The target is dihydropteridine reductase from Platyhelminthes.

Target sequence: MELTWKQSVWSSSIASAIATKHLASGGLLVLSGAESALNGTPNMLGYGMAKAAVHHLTKSLAMKGSGLPNSCDVTAILPIILDTPMNRKWMPNADRSTWTPLEFVAQLFHKWIDNSDRPTSGSLIKLVTKDGQTECISV

Starting minibinder: SEELREFFRALLVENGFIEEDSSDEEVDEYIRYYAEMSKLLFELMGYSEDEIKDKYPRLIVDFDLAEAAAELKQFKELQ

Co-folded model of the target and the binder:
Amino acid sequence: MELTWKQSVWSSSIASAIATKHLASGGLLVLSGAESALNGTPNMLGYGMAKAAVHHLTKSLAMKGSGLPNSCDVTAILPIILDTPMNRKWMPNADRSTWTPLEFVAQLFHKWIDNSDRPTSGSLIKLVTKDGQTECISV
Amino acid sequence: SEELREFFRALLVENGFIEEDSSDEEVDEYIRYYAEMSKLLFELMGYSEDEIKDKYPRLIVDFDLAEAAAELKQFKELQ
């Protein structure tokens, strides 16, 4: 859907722009990538391109001179699939054992906001879920 | 603030979501929407409203994540 593509591109651009002007010293910007976009996505060309751009943006923002304050960090999470009401609605019969819970993501951000186990700035963090347990794998 | 509104306007225009002559209210609706989605994410993280004021400037997340958190909060309220 064209609207869905535009929302994905817009969301990363907006969050990045806000961070360059308003993120507090020592703060963290988290962007939403996708594990699938680390490789080609022949059945989802637009989605894959948009998420690959987010991965590139994450690396770029971590570099000096990007506009993100040097005191701030940026990372992207790369889920395979998040367990959201929308995804459940779209895929009601899917096996959800590999879906990453949003509560896990929220608790991860809770740690990262206080600079506990925070990823290196510019990193891409895969979220790989198996049988209800999620592993964070730096790419 | 007026600086924030014009920043949002420029970005929304650049990405094709609105026109350059869009109303201030249209831009403000986008800003309010983002703020609401972010608040729901912080609540999912376990913060109270008072704690959110302190933590809000220290974490900025992609809109897709904030929107997903808002959907989850609303879904849980319906049981």
């Amino acid at each position: 859907m064209e609207l869905t593509w535009k929302q994905s591109v817009w969301s990363s651009s907006i969050a990045s722009a806000i961070a360059t002007k308003h993120l507090a010293s020592g703060g963290l910007l988290v962007l939403s990538g996708a594990e699938s976009a680390l490789n080609g996505t022949p059945n989802m060309l637009g989605y894959g391109m948009a998420k690959a751009a987010v991965h590139h943006l994450t690396k770029s923002l971590a570099m000096k001179g990007s506009g993100l304050p040097n005191s701030c960090d940026v990372t992207a999470i790369l889920p395979i699939i998040l367990d959201t009401p929308m995804n459940r609605k779209w895929m009601p019969n899917a096996d959800r054992s590999t879906w990453t819970p949003l509560e896990f993501v929220a608790q991860l951000f809770h740690k990262w906001i206080d600079n506990s186990d925070r990823p290196t700035s510019g990193s891409l963090i895969k979220l790989v879920t198996k049988d209800g347990q999620t592993e964070c794998i730096s790419v | 603030s007026e600086e924030l509104r014009e920043f949002f306007r420029a970005l929304l225009v650049e990405n094709g979501f609105i026109e350059e002559d869009s109303s201030d209210e249209e831009v403000d609706e986008y800003i309010r929407y983002y703020a609401e989605m972010s608040k729901l994410l912080f609540e999912l993280m376990g913060y109270s409203e008072d704690e959110i004021k302190d933590k809000y400037p220290r974490l900025i997340v992609d809109f897709d994540l904030a929107e997903a958190a808002a959907e989850l909060k609303q879904f849980k309220e319906l049981q």

All structures and outcomes here are computed predictions, and none has been confirmed by experiment.

Binder Tyr47, in a loop, rests against target His110. Does Tyr47→Phe damage the interface?

No, predicted binding holds. Phe47 keeps target His110 and adds Ile113, so the hydroxyl seems dispensable here. The starting design remains the parent sequence, the best so far and the basis for the next variant.

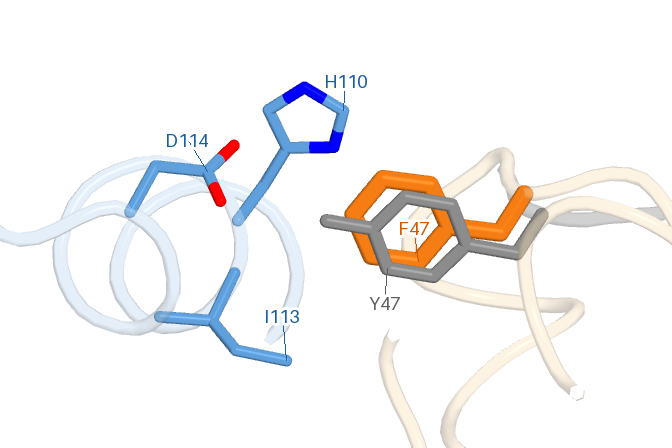
Tyr47→Phe, with the old side chain gray, the new one orange, and target His110, Ile113 and Asp114 blue. These views use one predicted model apiece and draw its polar contacts as dashes; the text counts only contacts that most of the models share.

Binder Met45, in helix 2, touches target Ala106 and Phe109, while Leu65, in helix 4, meets target Ser32, Ile77 and Phe109. Does Met45→Trp with Leu65→Val enhance predicted affinity?

No, it is greatly diminished, and no reliable bound arrangement emerges. Tryptophan may be too bulky or valine too short, but their effects cannot be separated.

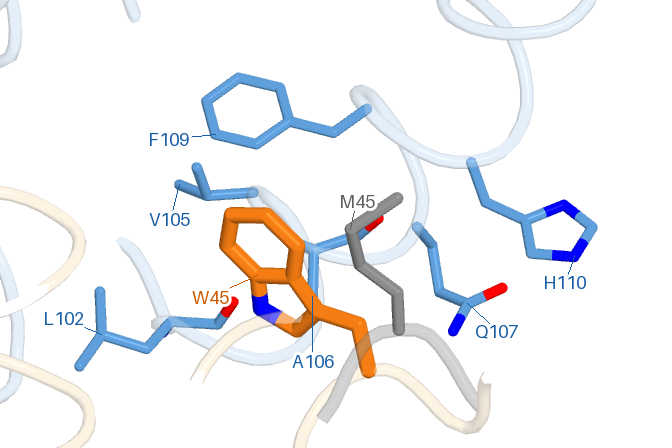
Met45→Trp laid onto the parent's pose, beside target Ala106, Phe109 and His110.

In binder helix 1, Phe7 covers target Ala17, Ile18 and Lys21, and Leu12 grazes target Ile14. Where does the variant with Phe7→Ile and Leu12→Ile stand relative to the parent sequence?

Behind it, in predicted binding. Ile12 reaches target Trp10, but Ile7 loses target Ile18, and binder Arg58 loses its salt bridge to target Asp114. The broad ring may cover this target helix better.

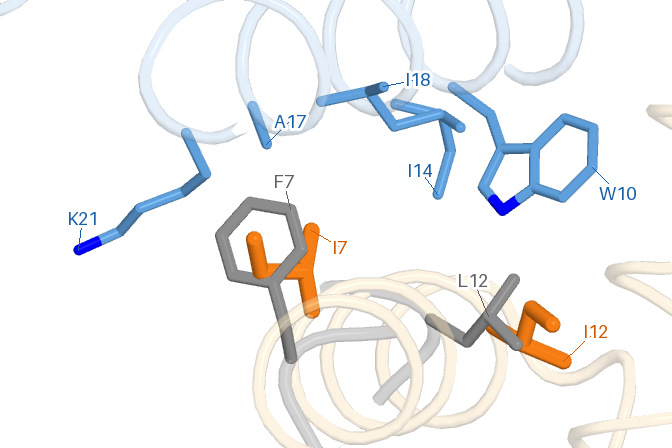
Phe7→Ile and Leu12→Ile beside target Trp10, Ile14, Ala17, Ile18 and Lys21.

Binder Phe8 (helix 1) touches target Ile18, Phe17 (a loop) touches target Trp10, and Glu71 (helix 4) touches target Pro85 and Met86. Is the variant with Phe8→Leu, Phe17→Glu and Glu71→Asp predicted to bind more tightly?

No, less tightly. Leu8 shifts to target Ile14, while Glu17 and Asp71 only brush target Trp10 and Pro85, respectively. Smaller side chains probably thin the packing at several sites.

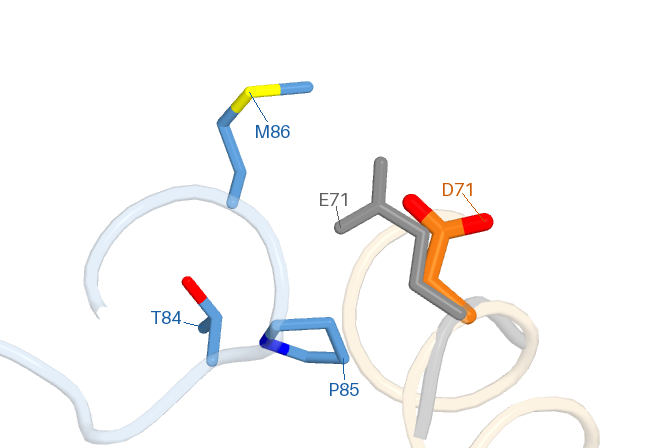
Glu71→Asp beside target Thr84, Pro85 and Met86.

Binder Phe17 lies against target Trp10, strand residue Leu59 meets target Leu28, Phe109 and Ile113, and Phe63, in helix 4, skims target Trp10 and Ser11. Do Phe17→Leu, Leu59→Met and Phe63→Leu improve complementarity?

Yes, modelled binding improves, and all three enter the parent sequence. Leu17 has no lasting contact, Met59 trades target Leu28 for Trp112, and the Leu63 backbone hydrogen-bonds to target Ser11. Binder Met45 and Tyr47 gain hydrogen bonds to target His110. Flexible methionine may fit better, though this variant isolates no replacement.

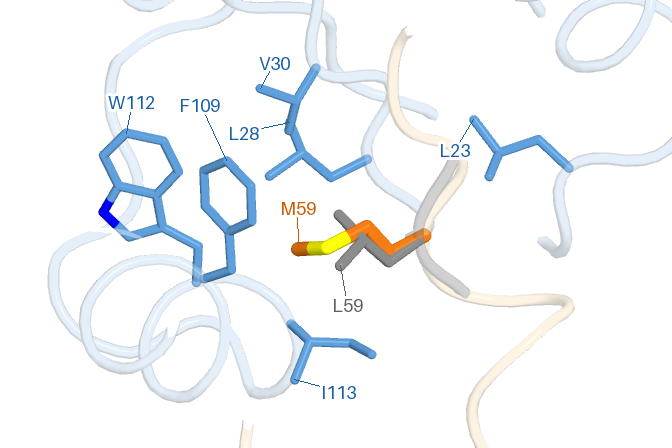
Leu59→Met beside target Leu28, Phe109, Trp112 and Ile113.

On the binder strand, Met59 contacts target Phe109, Trp112 and Ile113, and Val61 contacts target Phe109. What happens to predicted affinity with Met59→Val and Val61→Ile?

It falls. Ile61 adds target Val30, but Val59 keeps only target Ile113, and binder Arg58 loses its salt bridge. Valine probably lacks methionine's reach.

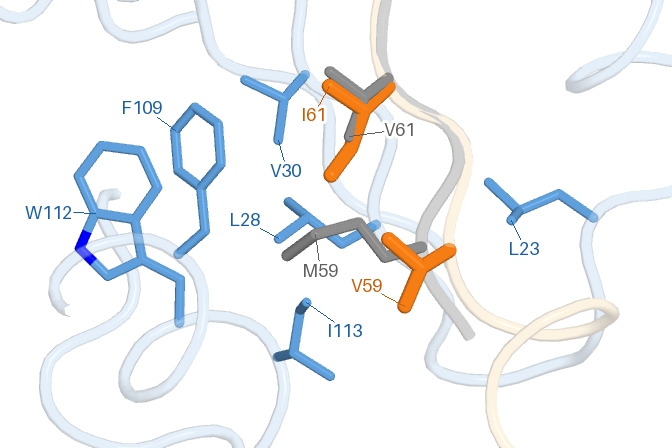
Met59→Val and Val61→Ile beside target Val30, Phe109, Trp112 and Ile113.

Binder Tyr47 hydrogen-bonds to target His110, while Glu71 touches target Pro85 and Met86, hydrogen-bonding to the latter's backbone. Do Tyr47→Trp and Glu71→Asp damage the interface?

Yes, predicted binding suffers badly. Trp47 keeps the hydrogen bond and leans on target Ile113, while binder Lys55 loses target Ile113 and Asp114. Asp71 loses target Met86. Crowding by tryptophan and the shorter acid could both contribute.

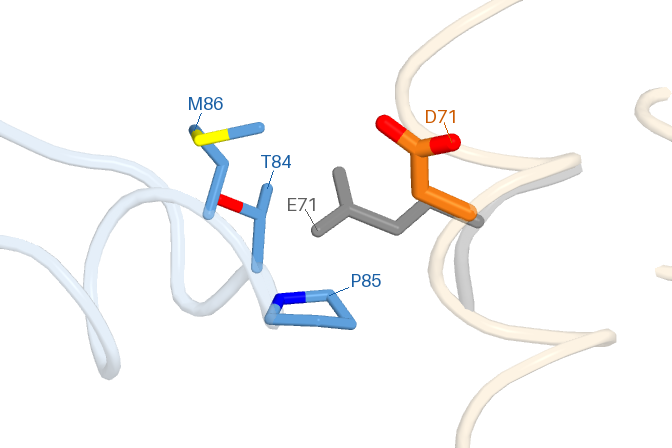
Glu71→Asp near target Thr84, Pro85 and Met86.

Binder Leu72, in helix 4, sits against target Pro85 and Leu102. Does Leu72→Ala enhance predicted affinity?

Yes, and the replacement is carried forward. Ala72 retains only target Leu102, and binder Asp64 loses its salt bridge to target Lys51, so the contacts do not explain the gain. A small, helix-favoring residue may let the helix settle more comfortably.

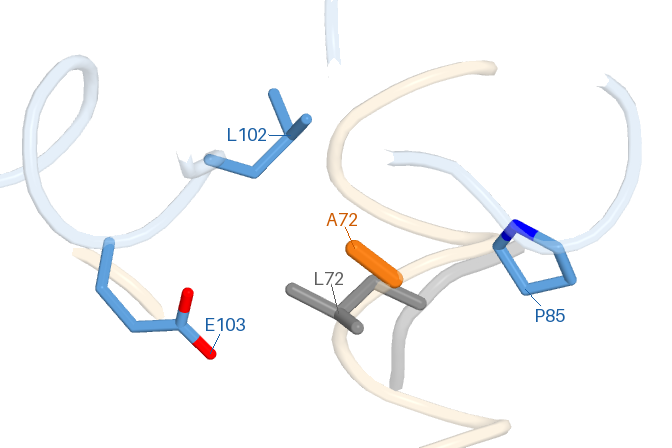
Leu72→Ala beside target Pro85, Leu102 and Glu103.

Binder Lys55, in helix 3, touches target Ile113 and pairs with Asp114, while Met59 meets target Phe109, Trp112 and Ile113. Where do Lys55→Gln and Met59→Ile place the variant?

Far behind the parent sequence in modelled binding. Neutral Gln55 loses the salt bridge, and Ile59 exchanges target Trp112 for Leu28 and Val30. Binder Phe42 and Met45 also leave target Ile113. Lost charge pairing and rearranged packing are both plausible causes.

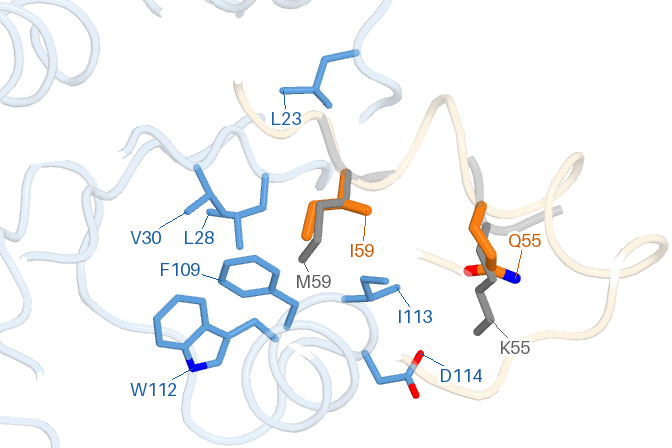
Lys55→Gln and Met59→Ile beside target Leu28, Val30, Trp112, Ile113 and Asp114.

Binder Tyr34, in helix 2, contacts target Ile18. Is the Tyr34→Leu variant expected to bind more tightly?

No, much less tightly. Leu34 scarcely reaches target Ile14 and Ile18, and binder Leu65 loses target Phe109, although polar contacts form elsewhere. Spanning this gap may take an aromatic ring.

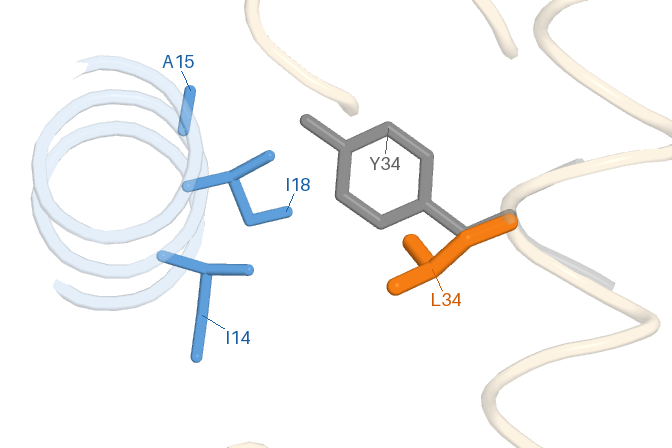
Tyr34→Leu beside target Ile14, Ala15 and Ile18.

Binder Leu63 hydrogen-bonds through its backbone to target Ser11. Does Leu63→Phe improve complementarity?

No, computed binding worsens sharply. Phe63 keeps that bond and adds packing against target Trp10 and Ser11, leaving the drop unexplained by contacts. This lone reversal suggests that leucine contributed to the earlier gain from three replacements.

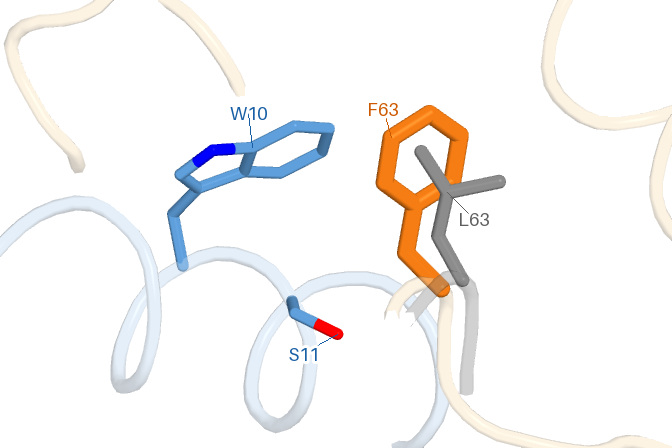
Leu63→Phe beside target Trp10 and Ser11.

In binder helix 1, Phe7 covers target Ala17, Ile18 and Lys21, Leu11 touches target Ala17, and Leu12 grazes target Ile14. What happens to predicted affinity with Phe7→Ala, Leu11→Tyr and Leu12→Phe?

It falls steeply. Tyr11 meets target Ser13 and Ile14, and Phe12 meets target Trp10 and Ile14, but Ala7 makes no stable contact. The new rings may fit poorly or fail to compensate for the missing one.

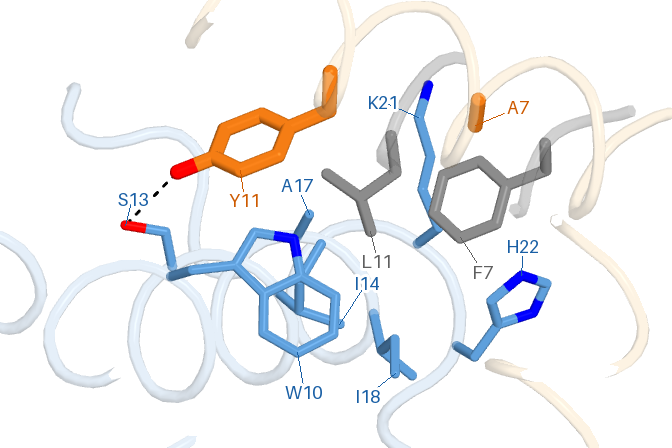
Phe7→Ala and Leu11→Tyr beside target Ser13, Ile14, Ala17, Ile18 and Lys21.

Binder Ile60, on the strand, nestles among target Ala15, Ile18, Ala19, Leu23 and Leu29, with backbone hydrogen bonds to target Leu28 and Val30. Does Ile60→Met damage the interface?

Yes, predicted binding suffers. Met60 keeps the backbone bonds and gains target His22, but loses target Ala15 and Leu29. Branched isoleucine probably fills this nonpolar pocket better.

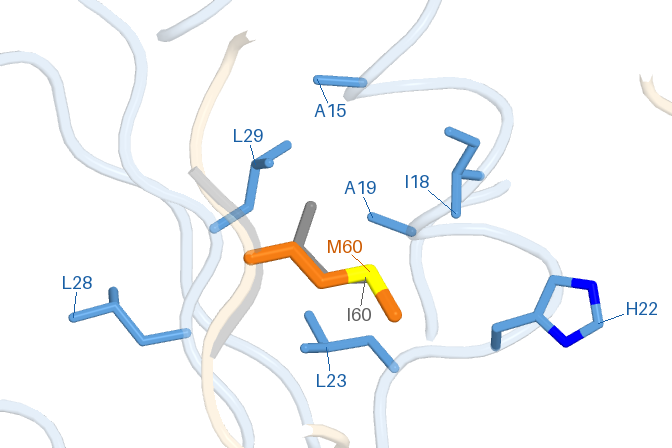
Ile60→Met among target Ala15, Ile18, Ala19, His22, Leu23 and Leu29.

Binder Phe8 touches target Ile18, and Met59 touches target Phe109, Trp112 and Ile113. Does Phe8→Tyr with Met59→Val enhance modelled affinity?

No, it is strongly diminished. Tyr8 keeps its contact, but Val59 again misses both target aromatics, and binder Lys55 and Arg58 slip off target Ile113. Short valine is a likely cause, though the added hydroxyl may also matter.

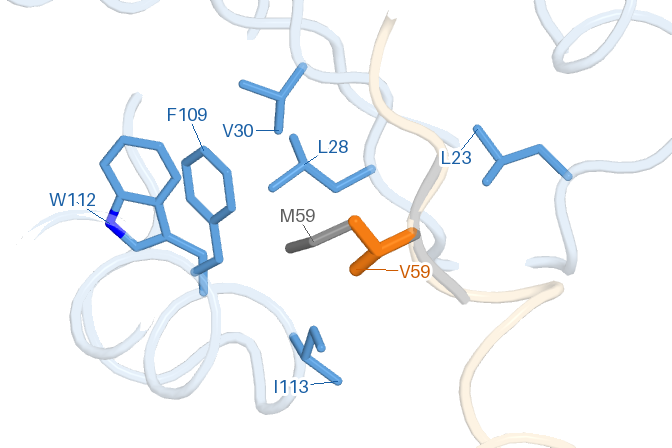
Met59→Val beside target Phe109, Trp112 and Ile113.

Binder Tyr34 contacts target Ile18, and Asp64, in helix 4, hydrogen-bonds through its backbone to target Ser11. Where does the variant with Tyr34→Phe and Asp64→Glu stand?

Ahead in predicted binding, so it becomes the parent sequence. Phe34 moves onto target Trp10 and Ile14, while Glu64 touches target Ser32 and forms a salt bridge with target Lys51. Binder Asp62 gains a hydrogen bond to target Ser11. The less polar ring, the longer acid or both may help.

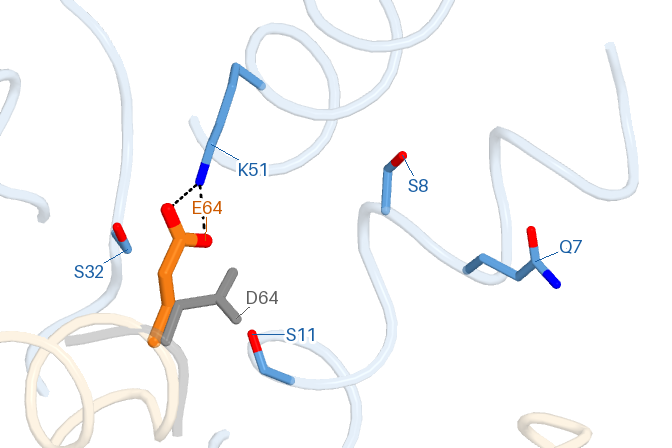
Asp64→Glu beside target Ser11, Ser32 and Lys51.

Binder Ile60 fills its nonpolar pocket, Glu64 pairs with target Lys51, and Leu65 contacts target Ser32 and Ile77. Is the variant with Ile60→Ala, Glu64→Leu and Leu65→Ala predicted to bind more tightly?

No, far less tightly, and the binder cannot be placed with confidence. Shrinking two nonpolar side chains while removing a charge probably strips away too much support.

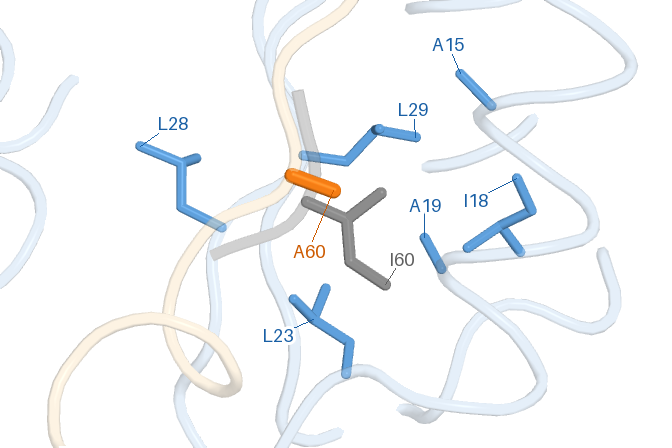
Ile60→Ala among target Ala15, Ile18, Ala19, Leu23 and Leu29.

The best design carries Phe17→Leu, Tyr34→Phe, Leu59→Met, Phe63→Leu, Asp64→Glu and Leu72→Ala. Its interface is confidently modelled, and its predicted binding is far better than the starting design's.

Final sequence: SEELREFFRALLVENGLIEEDSSDEEVDEYIRYFAEMSKLLFELMGYSEDEIKDKYPRMIVDLELAEAAAEAKQFKELQ

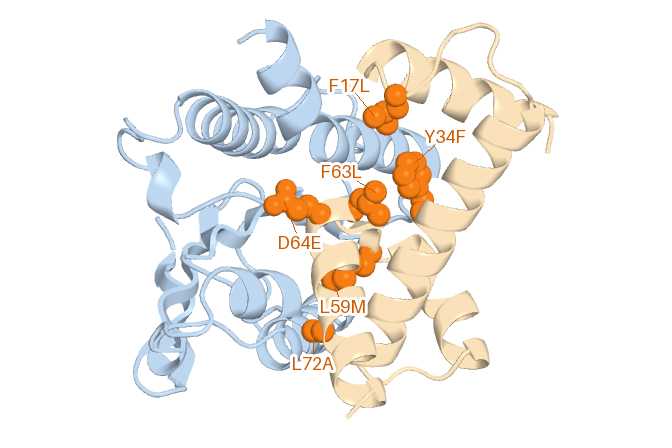
The final complex, with the target pale blue, the binder pale orange and the replaced side chains as orange spheres.

The predictions favor a binder strand that pairs with the target backbone at Leu28 and Val30. Along this stretch of the binder, branched Ile60 fills a nonpolar pocket, long Met59 reaches target Phe109, Trp112 and Ile113, and Asp62 hydrogen-bonds to target Ser11 and Ser12.

Around that core, they favor phenylalanines at binder positions 7, 8 and 34 against the target helix from Trp10 to Lys21, nonpolar Met45 and Leu65, leucine at 63 and small alanine at 72. The favored charges are positive at binder positions 55 and 58, facing target Asp114, and long glutamates at 64 and 71, reaching target Lys51 and Met86, respectively.

Single replacements argue against leucine at binder position 34, methionine at 60 and phenylalanine at 63. Combined replacements argue, less directly, against valine or isoleucine at 59, tryptophan at 45 or 47, and shorter side chains at 7, 65 or 71.